# Single replacements in a nanobody against an Asp23/Gls24 family protein

Target sequence: MPEQPSASELSDRVLAHPSVVRLHGGAFGEITSLFPGYRVVGVRWPDDETVEIGVVLRLDQPVRTTVAELRDALTEELVGDIRVDVQVSDVETADDSPESA

Starting nanobody (VHH) sequence: QVQLVESGGGLVQPGGSLRLSCVASGFTSSFYAANWFRQAPGKEREFVAGVFSSGGSTYYADSVKGRFTVSRDDAKNTVYLQMNSLKPEDTGVYYCKRYDYEYNEALWGQGTQVTVSS

Predicted starting complex, target first:
């Protein structure tokens, strides 16, 4: 697939959304891009017309709003008519505490 | 154990400059993305600036374009945010987030306060 962003470039864009806590590989780890020596969790191409994104979100706004914003951001980066499937695998309450320790 | 520590915040007059640092200690990798966010009291956390994991490309919120510059120094395992022409609207706690693709882990710092006031 020439001219598409790499899996890590797409996940960089996802991580820039303030409501995204982290990437998530899905219930069975199925949303993962594998490369020699490393992997990108939370991004995969099941076919050449679809990209799948797995995330854990903060509940600082409606989930459907965050999903729409993620789709829009990725569509700006993608070439051609690519379906963006967003799987929200978990949510966390929005508070002032750090999300990880 | 990887930790992120932000520093460089403080009290500054409008029009002033500050340079924030985000230092990672522990494991080192050049394959990471880093983002700066900020949060003013009573407001939602917002994106400020980021650097792509490829290490060359940067991107900015419209409110800071032309005034802020994000950069990284992998020899020091540090990400910087140079903030120029500061405005009272830039006041808030600035947080660094780093995602390490070698370990597939997201880390957040505890934040550093920036106050811009006359």
């Amino acid at each position: 697939m020439p001219e598409q962003p790499s899996a890590s470039e797409l996940s960089d864009r996802v991580l820039a959304h303030p409501s995204v806590v982290r990437l998530h590989g899905g219930a069975f780890g199925e949303i993962t891009s594998l490369f020699p020596g490393y992997r990108v969790v939370g991004v995969r191409w099941p076919d050449d017309e679809t990209v799948e994104i797995g995330v854990v979100l903060r509940l600082d706004q409606p989930v459907r709003t965050t999903v729409a914003e993620l789709r829009d951001a990725l569509t700006e980066e993608l070439v051609g008519d690519i379906r963006v499937d967003v799987q929200v695998s978990d949510v966390e309450t929005a508070d002032d505490s750090p999300e990880s320790a | 154990q990887v930790q992120l520590v932000e520093s460089g915040g403080g009290l500054v007059q409008p029009g002033g400059s500050l340079r924030l640092s985000c230092v990672a200690s522990g494991f080192t990798s050049s394959f990471y993305a880093a983002n700066w966010f900020r949060q003013a009291p009573g407001k939602e956390r917002e994106f400020v600036a980021g650097v792509f994991s490829s290490g060359g490309s940067t991107y900015y919120a419209d409110s800071v374009k032309g005034r802020f510059t994000v950069s990284r120094d992998d020899a020091k395992n540090t990400v910087y945010l140079q903030m120029n022409s500061l405005k009272p609207e830039d006041t808030g706690v600035y947080y660094c987030k780093r995602y390490d693709y070698e370990y597939n882990e997201a880390l957040w710092g505890q934040g550093t306060q920036v106050t811009v006031s006359s």

The target was an Asp23/Gls24 family envelope stress response protein from Saccharopolyspora, or possibly one domain of it. The site covered a helical stretch from target S8 to A16, the loop after it, and strands carrying L23, Y38, V40 and V41. All structures and binding effects here were inferred by computation, and none was observed experimentally.

Residues were numbered sequentially along each chain, without an antibody numbering scheme. Each mutant was made from, and compared with, the best design up to that point, called the parent. Replacements were always in the binder.

## S to H at position 53

When it came to S to H at position 53, predicted binding got much worse. In the parent, this CDR2 serine hydrogen-bonded to target D12 through both its side chain and its backbone. The mutant could not be placed reliably on the target. A histidine ring may have been too large to reproduce that close pairing. The starting design remained the parent.

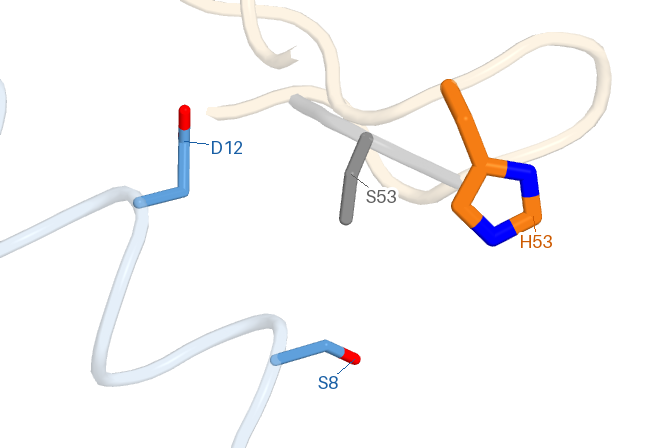
S to H at binder position 53 near target S8 and D12, with the old side chain in gray, the new one in orange and target residues in blue. Dashes in these pictures mark polar contacts in a single prediction; only those that persist from model to model count as bonds in the text.

## N to Y at position 104

When N to Y at position 104 was introduced into the parent, modelled binding was weakened. This CDR3 residue lay against target V41 both before and after, so the larger ring found no additional partner. The contacts did not explain the loss, and the asparagine stayed.

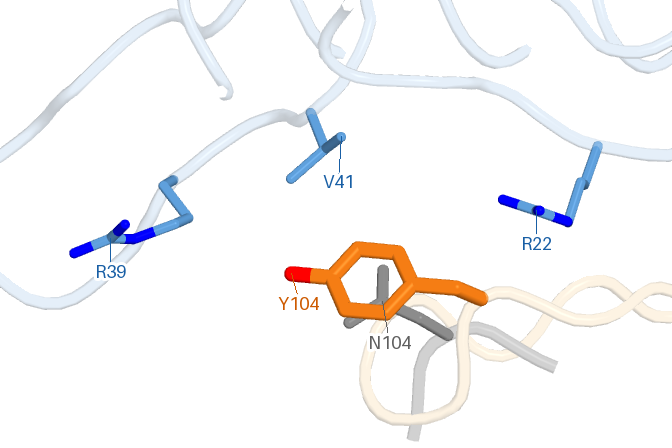
N to Y at binder position 104 near target R22, R39 and V41, with the old binder laid onto the new pose.

## Y to S at position 99

The predicted effect of Y to S at position 99 was strongly detrimental. The CDR3 tyrosine had rested on target L15 and L23, two nonpolar side chains well suited to an aromatic ring. With serine, no dependable binding pose emerged, probably because so small and polar a residue could not cover that patch. The mutant was dropped.

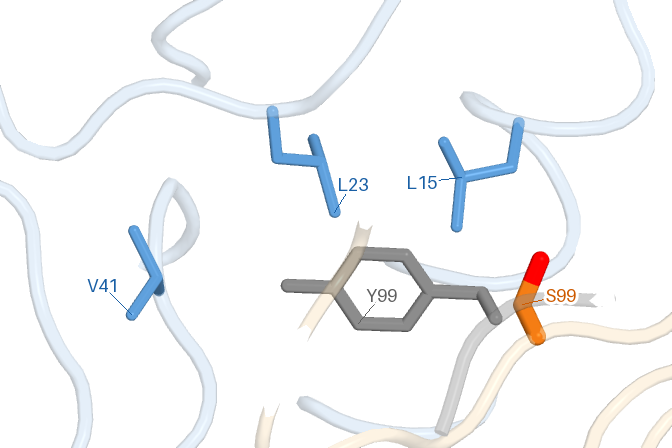
Y to S at binder position 99, with target L15, L23 and V41.

## S to G at position 53

With S to G at position 53, computed binding fell sharply, and the arrangement of the complex became uncertain. Glycine retained a backbone but lacked the hydroxyl that had bonded to target D12, and it may also have loosened CDR2. Since glycine added no bulk, crowding alone could not account for the sensitivity of this position. Serine was kept.

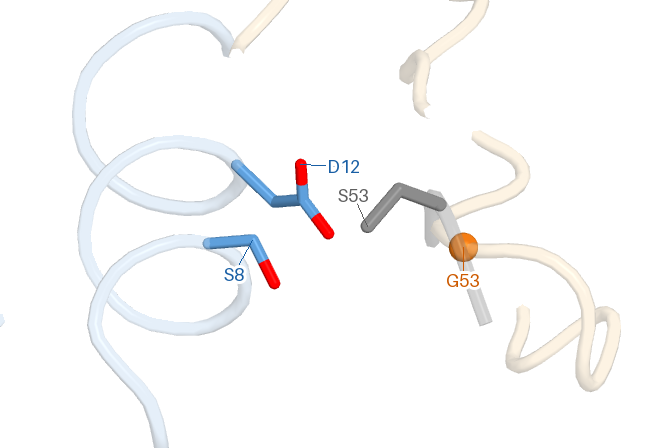
S to G at binder position 53 near target S8 and D12, with the mutant laid onto the parent's pose.

## S to L at position 53

Introducing S to L at position 53 greatly weakened predicted binding. The model no longer settled on a convincing complex. Leucine offered only hydrocarbon where serine had given the carboxylate of target D12 a hydrogen-bond partner, a likely poor exchange beside a charged group. The parent was unchanged.

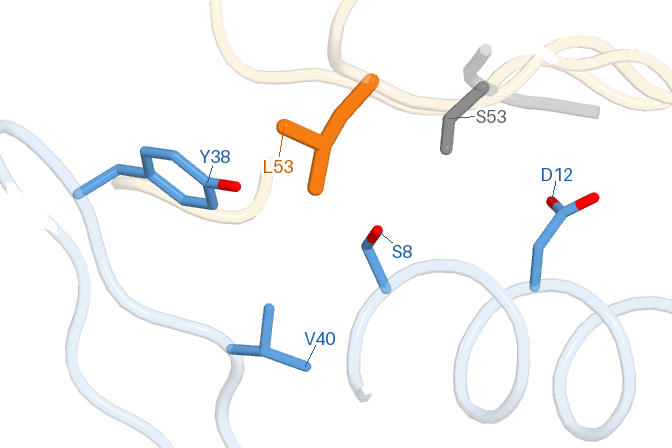
S to L at binder position 53, with target S8, D12, Y38 and V40.

## F to M at position 31

The effect of F to M at position 31 on modelled binding was unfavorable. In CDR1, phenylalanine had touched both S8 and Y38 of the target, whereas methionine reached only Y38. Binder Y59 gained contact with target R13, but this did not compensate. A rigid aromatic ring seemed to suit this surface better than a flexible chain, and F31 was retained.

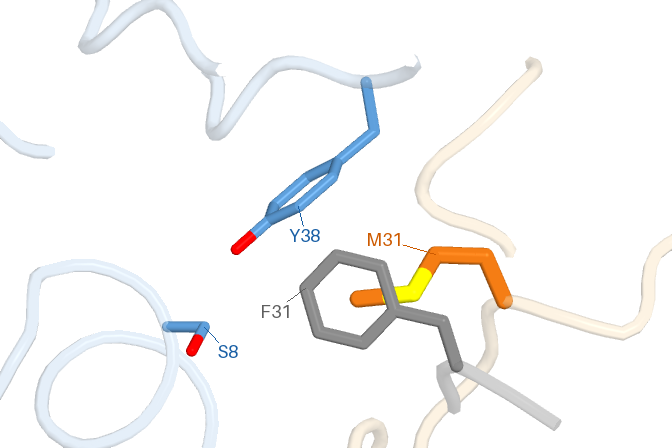
F to M at binder position 31, with target S8 and Y38.

## S to L at position 54

When it came to S to L at position 54, predicted binding got better. This CDR2 serine had made no consistent contact with the target. Leucine reached the ring of target Y38, plausibly adding nonpolar packing at an unused position.

The surrounding interface also shifted. Binder F52, Y59 and Y99 picked up contacts with target E9, R13 and R22, respectively. Binder R45 moved away from the like charge of target R58, while binder Y101 lost its packing and hydrogen bond with target S8. This mutant became the parent.

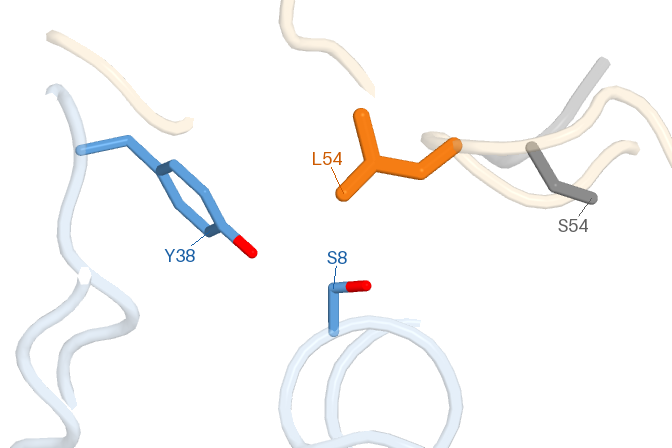
S to L at binder position 54, with target S8 and Y38.

## Y to I at position 101

When Y to I at position 101 was introduced, computed binding was severely weakened. In the current parent, this CDR3 tyrosine hydrogen-bonded to target S11 and D12, including the D12 backbone, and lay against S11, L15 and L23. The mutant yielded no trustworthy pose. Isoleucine could supply nonpolar surface but no side-chain hydrogen bonds, which suggested that polar contact mattered here. It was not carried forward.

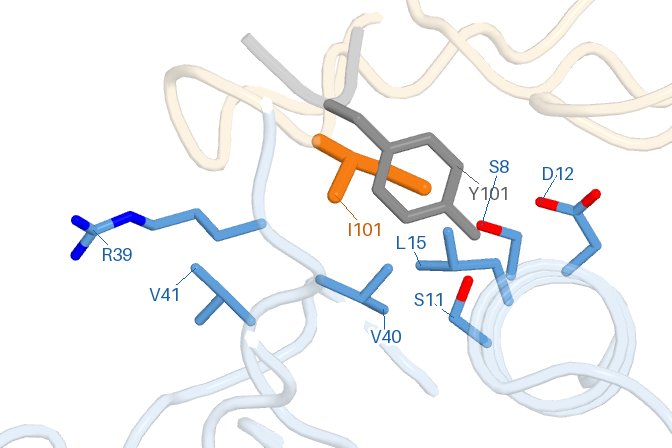
Y to I at binder position 101, with target S8, S11, D12, L15, R39, V40 and V41.

## S to N at position 53

The predicted effect of S to N at position 53 was a large loss of binding. Asparagine can donate hydrogen bonds, yet the model could not dock this mutant with confidence. Polarity alone was apparently insufficient: the paired bonds to target D12 probably depended on serine's short reach. The parent stood.

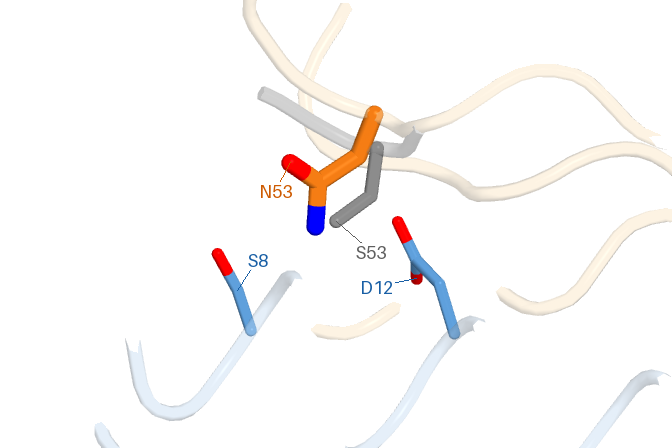
S to N at binder position 53, with target S8 and D12.

## Y to H at position 101

With Y to H at position 101, modelled binding improved. Histidine kept a hydrogen bond to target D12 but gave up tyrosine's other contacts. Elsewhere, binder N104 gained a hydrogen bond to the backbone of target L23, and binder R45 came to rest on target P18.

Taken with the isoleucine result, this suggested that a polar link to D12 mattered more than extensive packing. The smaller ring may also have let CDR3 settle more comfortably. This mutant, carrying L54 and H101, became the parent.

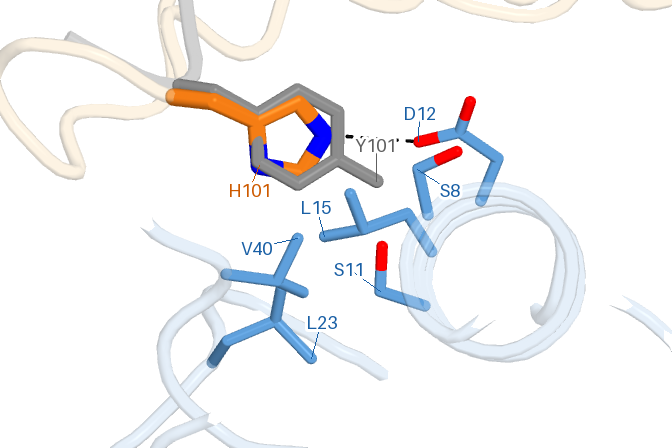
Y to H at binder position 101, with target S8, S11, D12, L15, L23 and V40.

## N to F at position 104

Introducing N to F at position 104 weakened predicted binding. Phenylalanine still touched target V41 but lost the hydrogen bond that asparagine now made to the backbone of target L23. That bond could not be the whole explanation, because tyrosine had also fared worse against a parent that lacked it. A bulky aromatic side chain seemed ill suited here, and N104 stayed.

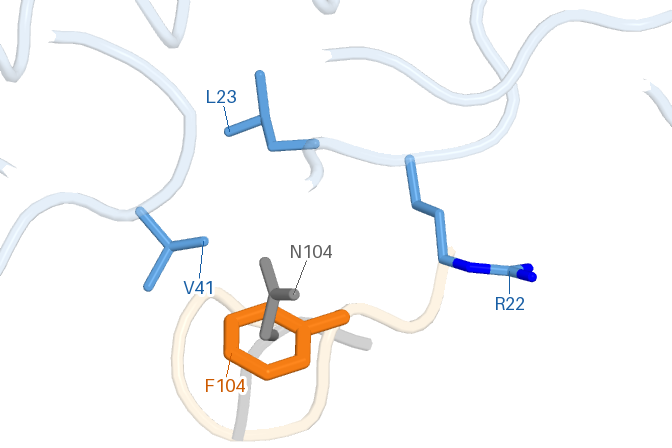
N to F at binder position 104, with target R22, L23 and V41.

## N to Q at position 35

The computed effect of N to Q at position 35 was favorable. This CDR1 asparagine had simply rested against target A16. Glutamine, longer by one methylene, hydrogen-bonded to the backbone of target D12 and packed against L15, so the extra reach probably brought its amide to a useful partner.

Binder Y59 shifted its packing from target A16 to D12. The recently gained contacts of binder R45 with target P18 and binder N104 with the target L23 backbone disappeared. Q35 joined L54 and H101 in the new parent.

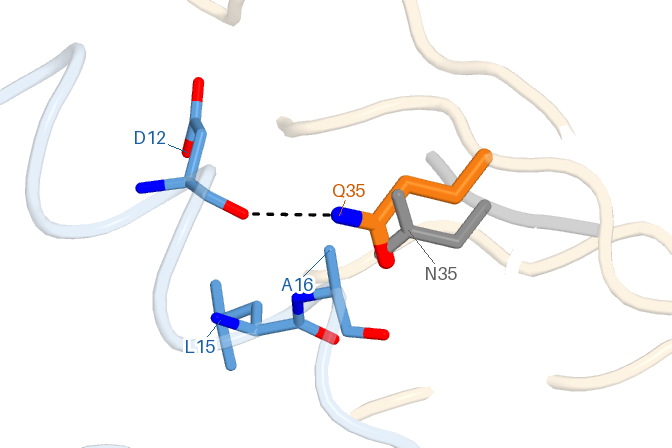
N to Q at binder position 35, with target D12, L15 and A16.

## Y to N at position 59

When it came to Y to N at position 59, predicted binding got far worse. The CDR2 tyrosine had hydrogen-bonded to the backbone of target D12 while lying across D12 and R13. Asparagine only grazed target R13 and A16. Although polar, it was probably too short to replace either the bond or the packing. Tyrosine was retained.

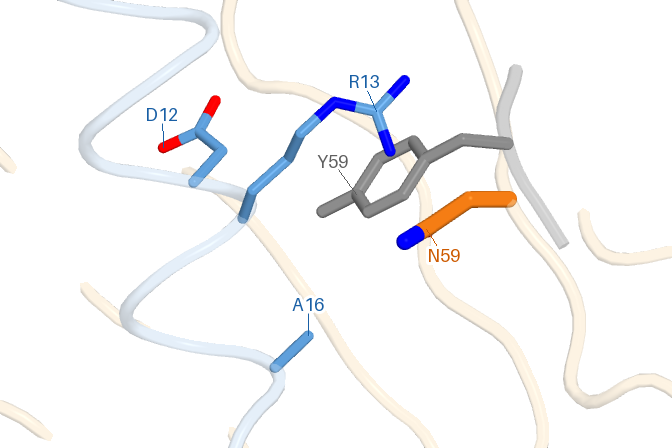
Y to N at binder position 59, with target D12, R13 and A16.

## Y to I at position 59

When Y to I at position 59 was introduced, modelled binding was greatly weakened. Isoleucine made only faint contact with target R13 and lost the bond to the D12 backbone. With both a polar and a nonpolar substitute falling short, the position appeared to need tyrosine's combination of length, flat ring and hydroxyl. The parent was kept.

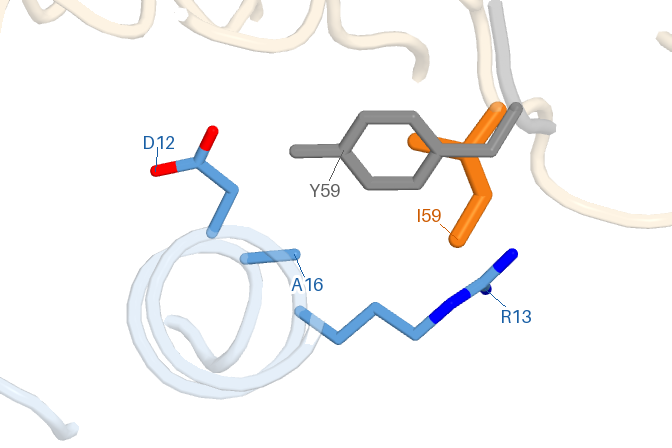
Y to I at binder position 59, with target D12, R13 and A16.

## L to G at position 54

The effect of L to G at position 54 on predicted binding was detrimental. In this parent, leucine packed against target S8 and Y38, while glycine scarcely brushed S8. Binder F31 gained contact with target S8, and binder W108 lost contact with target E99. Leucine had now outperformed both serine and glycine, supporting the inference that its nonpolar bulk was useful. It stayed.

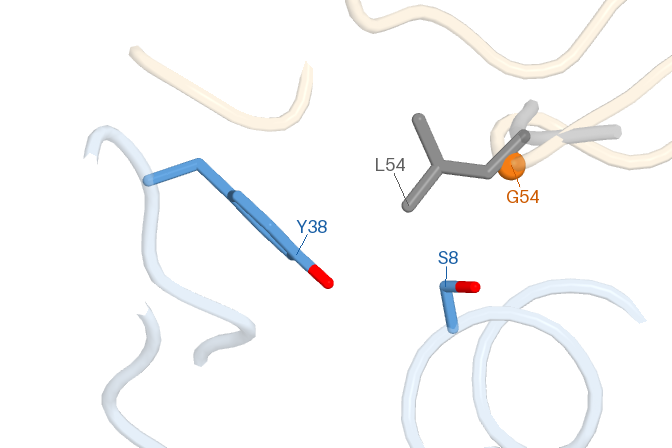
L to G at binder position 54, with target S8 and Y38.

## F to T at position 52

With F to T at position 52, computed binding dropped steeply. The CDR2 phenylalanine had spanned target E9, D12 and R13, whereas threonine reached only E9. Contacts between binder L54 and target S8, and between binder W108 and target E99, were lost too. Even on this charged helix face, a broad ring seemed valuable, perhaps by covering the carbon portions of those side chains. F52 was retained.

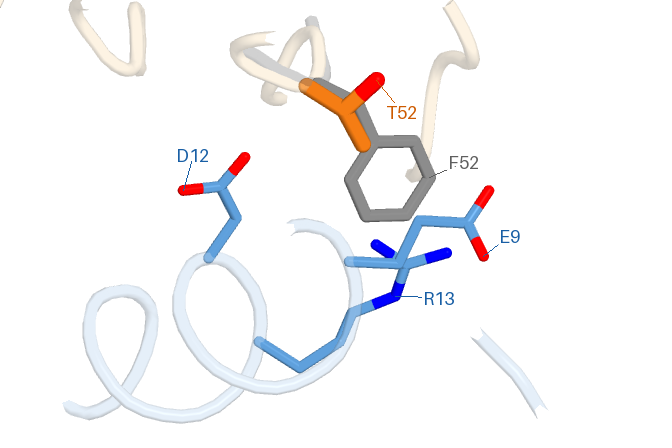
F to T at binder position 52, with target E9, D12 and R13.

## S to R at position 53

Introducing S to R at position 53 weakened predicted binding by a wide margin and left the nanobody's placement unresolved. Arginine could in principle form a salt bridge with target D12, but its long side chain probably could not preserve serine's close hydrogen bonds. The mutant was set aside.

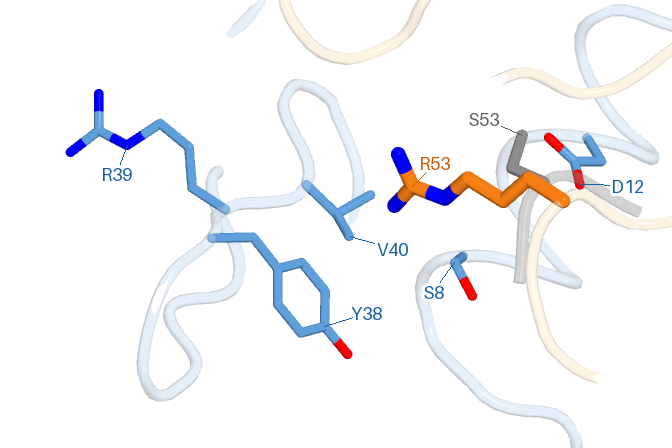
S to R at binder position 53, with target S8, D12, Y38, R39 and V40.

## Y to A at position 99

The modelled effect of Y to A at position 99 was severely detrimental. By now, the tyrosine packed against target L15, R22 and L23 and hydrogen-bonded to the L23 backbone. Alanine, like serine before it, gave no credible pose. Both removed the ring, pointing to a need for a large side chain over this patch. The parent remained unchanged.

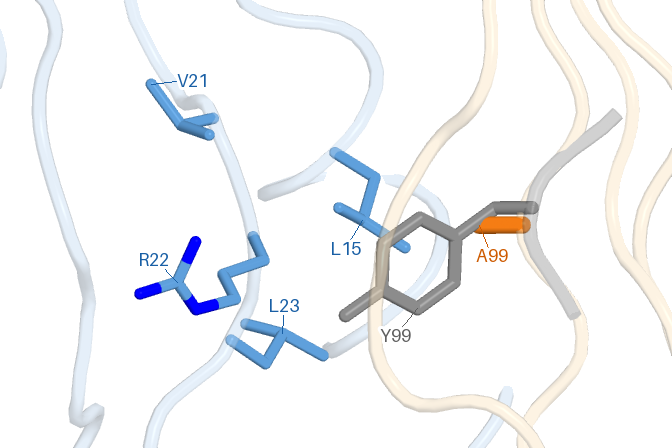
Y to A at binder position 99, with target L15, V21, R22 and L23.

## The best design

Final sequence: QVQLVESGGGLVQPGGSLRLSCVASGFTSSFYAAQWFRQAPGKEREFVAGVFSLGGSTYYADSVKGRFTVSRDDAKNTVYLQMNSLKPEDTGVYYCKRYDHEYNEALWGQGTQVTVSS

The best design carried three replacements: S to L at position 54, Y to H at position 101 and N to Q at position 35. Its predicted binding was far better than that of the starting nanobody, and its interface was modelled with confidence.

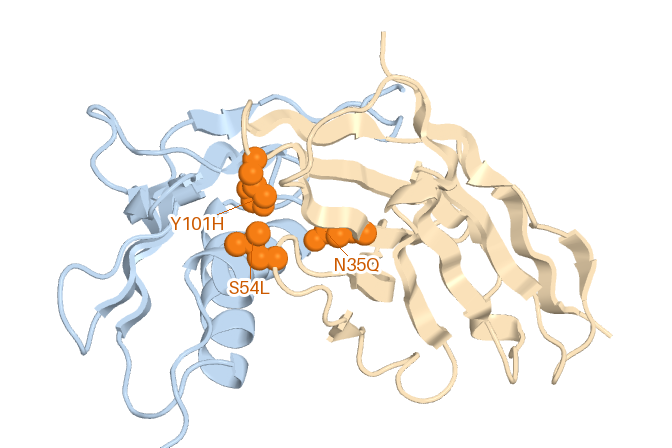
The whole final complex, with the target in pale blue, the binder in pale orange and side chains that differ from the start as orange spheres.

## What the predictions favored for this target

The predictions favored surrounding target D12 with hydrogen-bond partners of suitable reach. Binder S53 and H101 bonded to that residue, and Q35 and Y59 to its backbone. Position 53 was particularly strict, with histidine, glycine, leucine, asparagine and arginine all far behind serine.

Around that polar center, the models favored broad packing: binder F52 and Y59 on the target helix, Y99 over target L15, R22 and L23, and F31 and L54 against target Y38. Framework contacts, including binder F37 and F47 on target A16 and a salt bridge from binder R45 to target E99, were present but untested.

Overall, the predictions favored a compact polar ring at binder position 101, glutamine at 35 and nonpolar bulk at 54. They argued against replacing S53, giving up the rings at 31, 52, 59 or 99, putting a purely aliphatic side chain at 101, or placing a bulky aromatic at 104.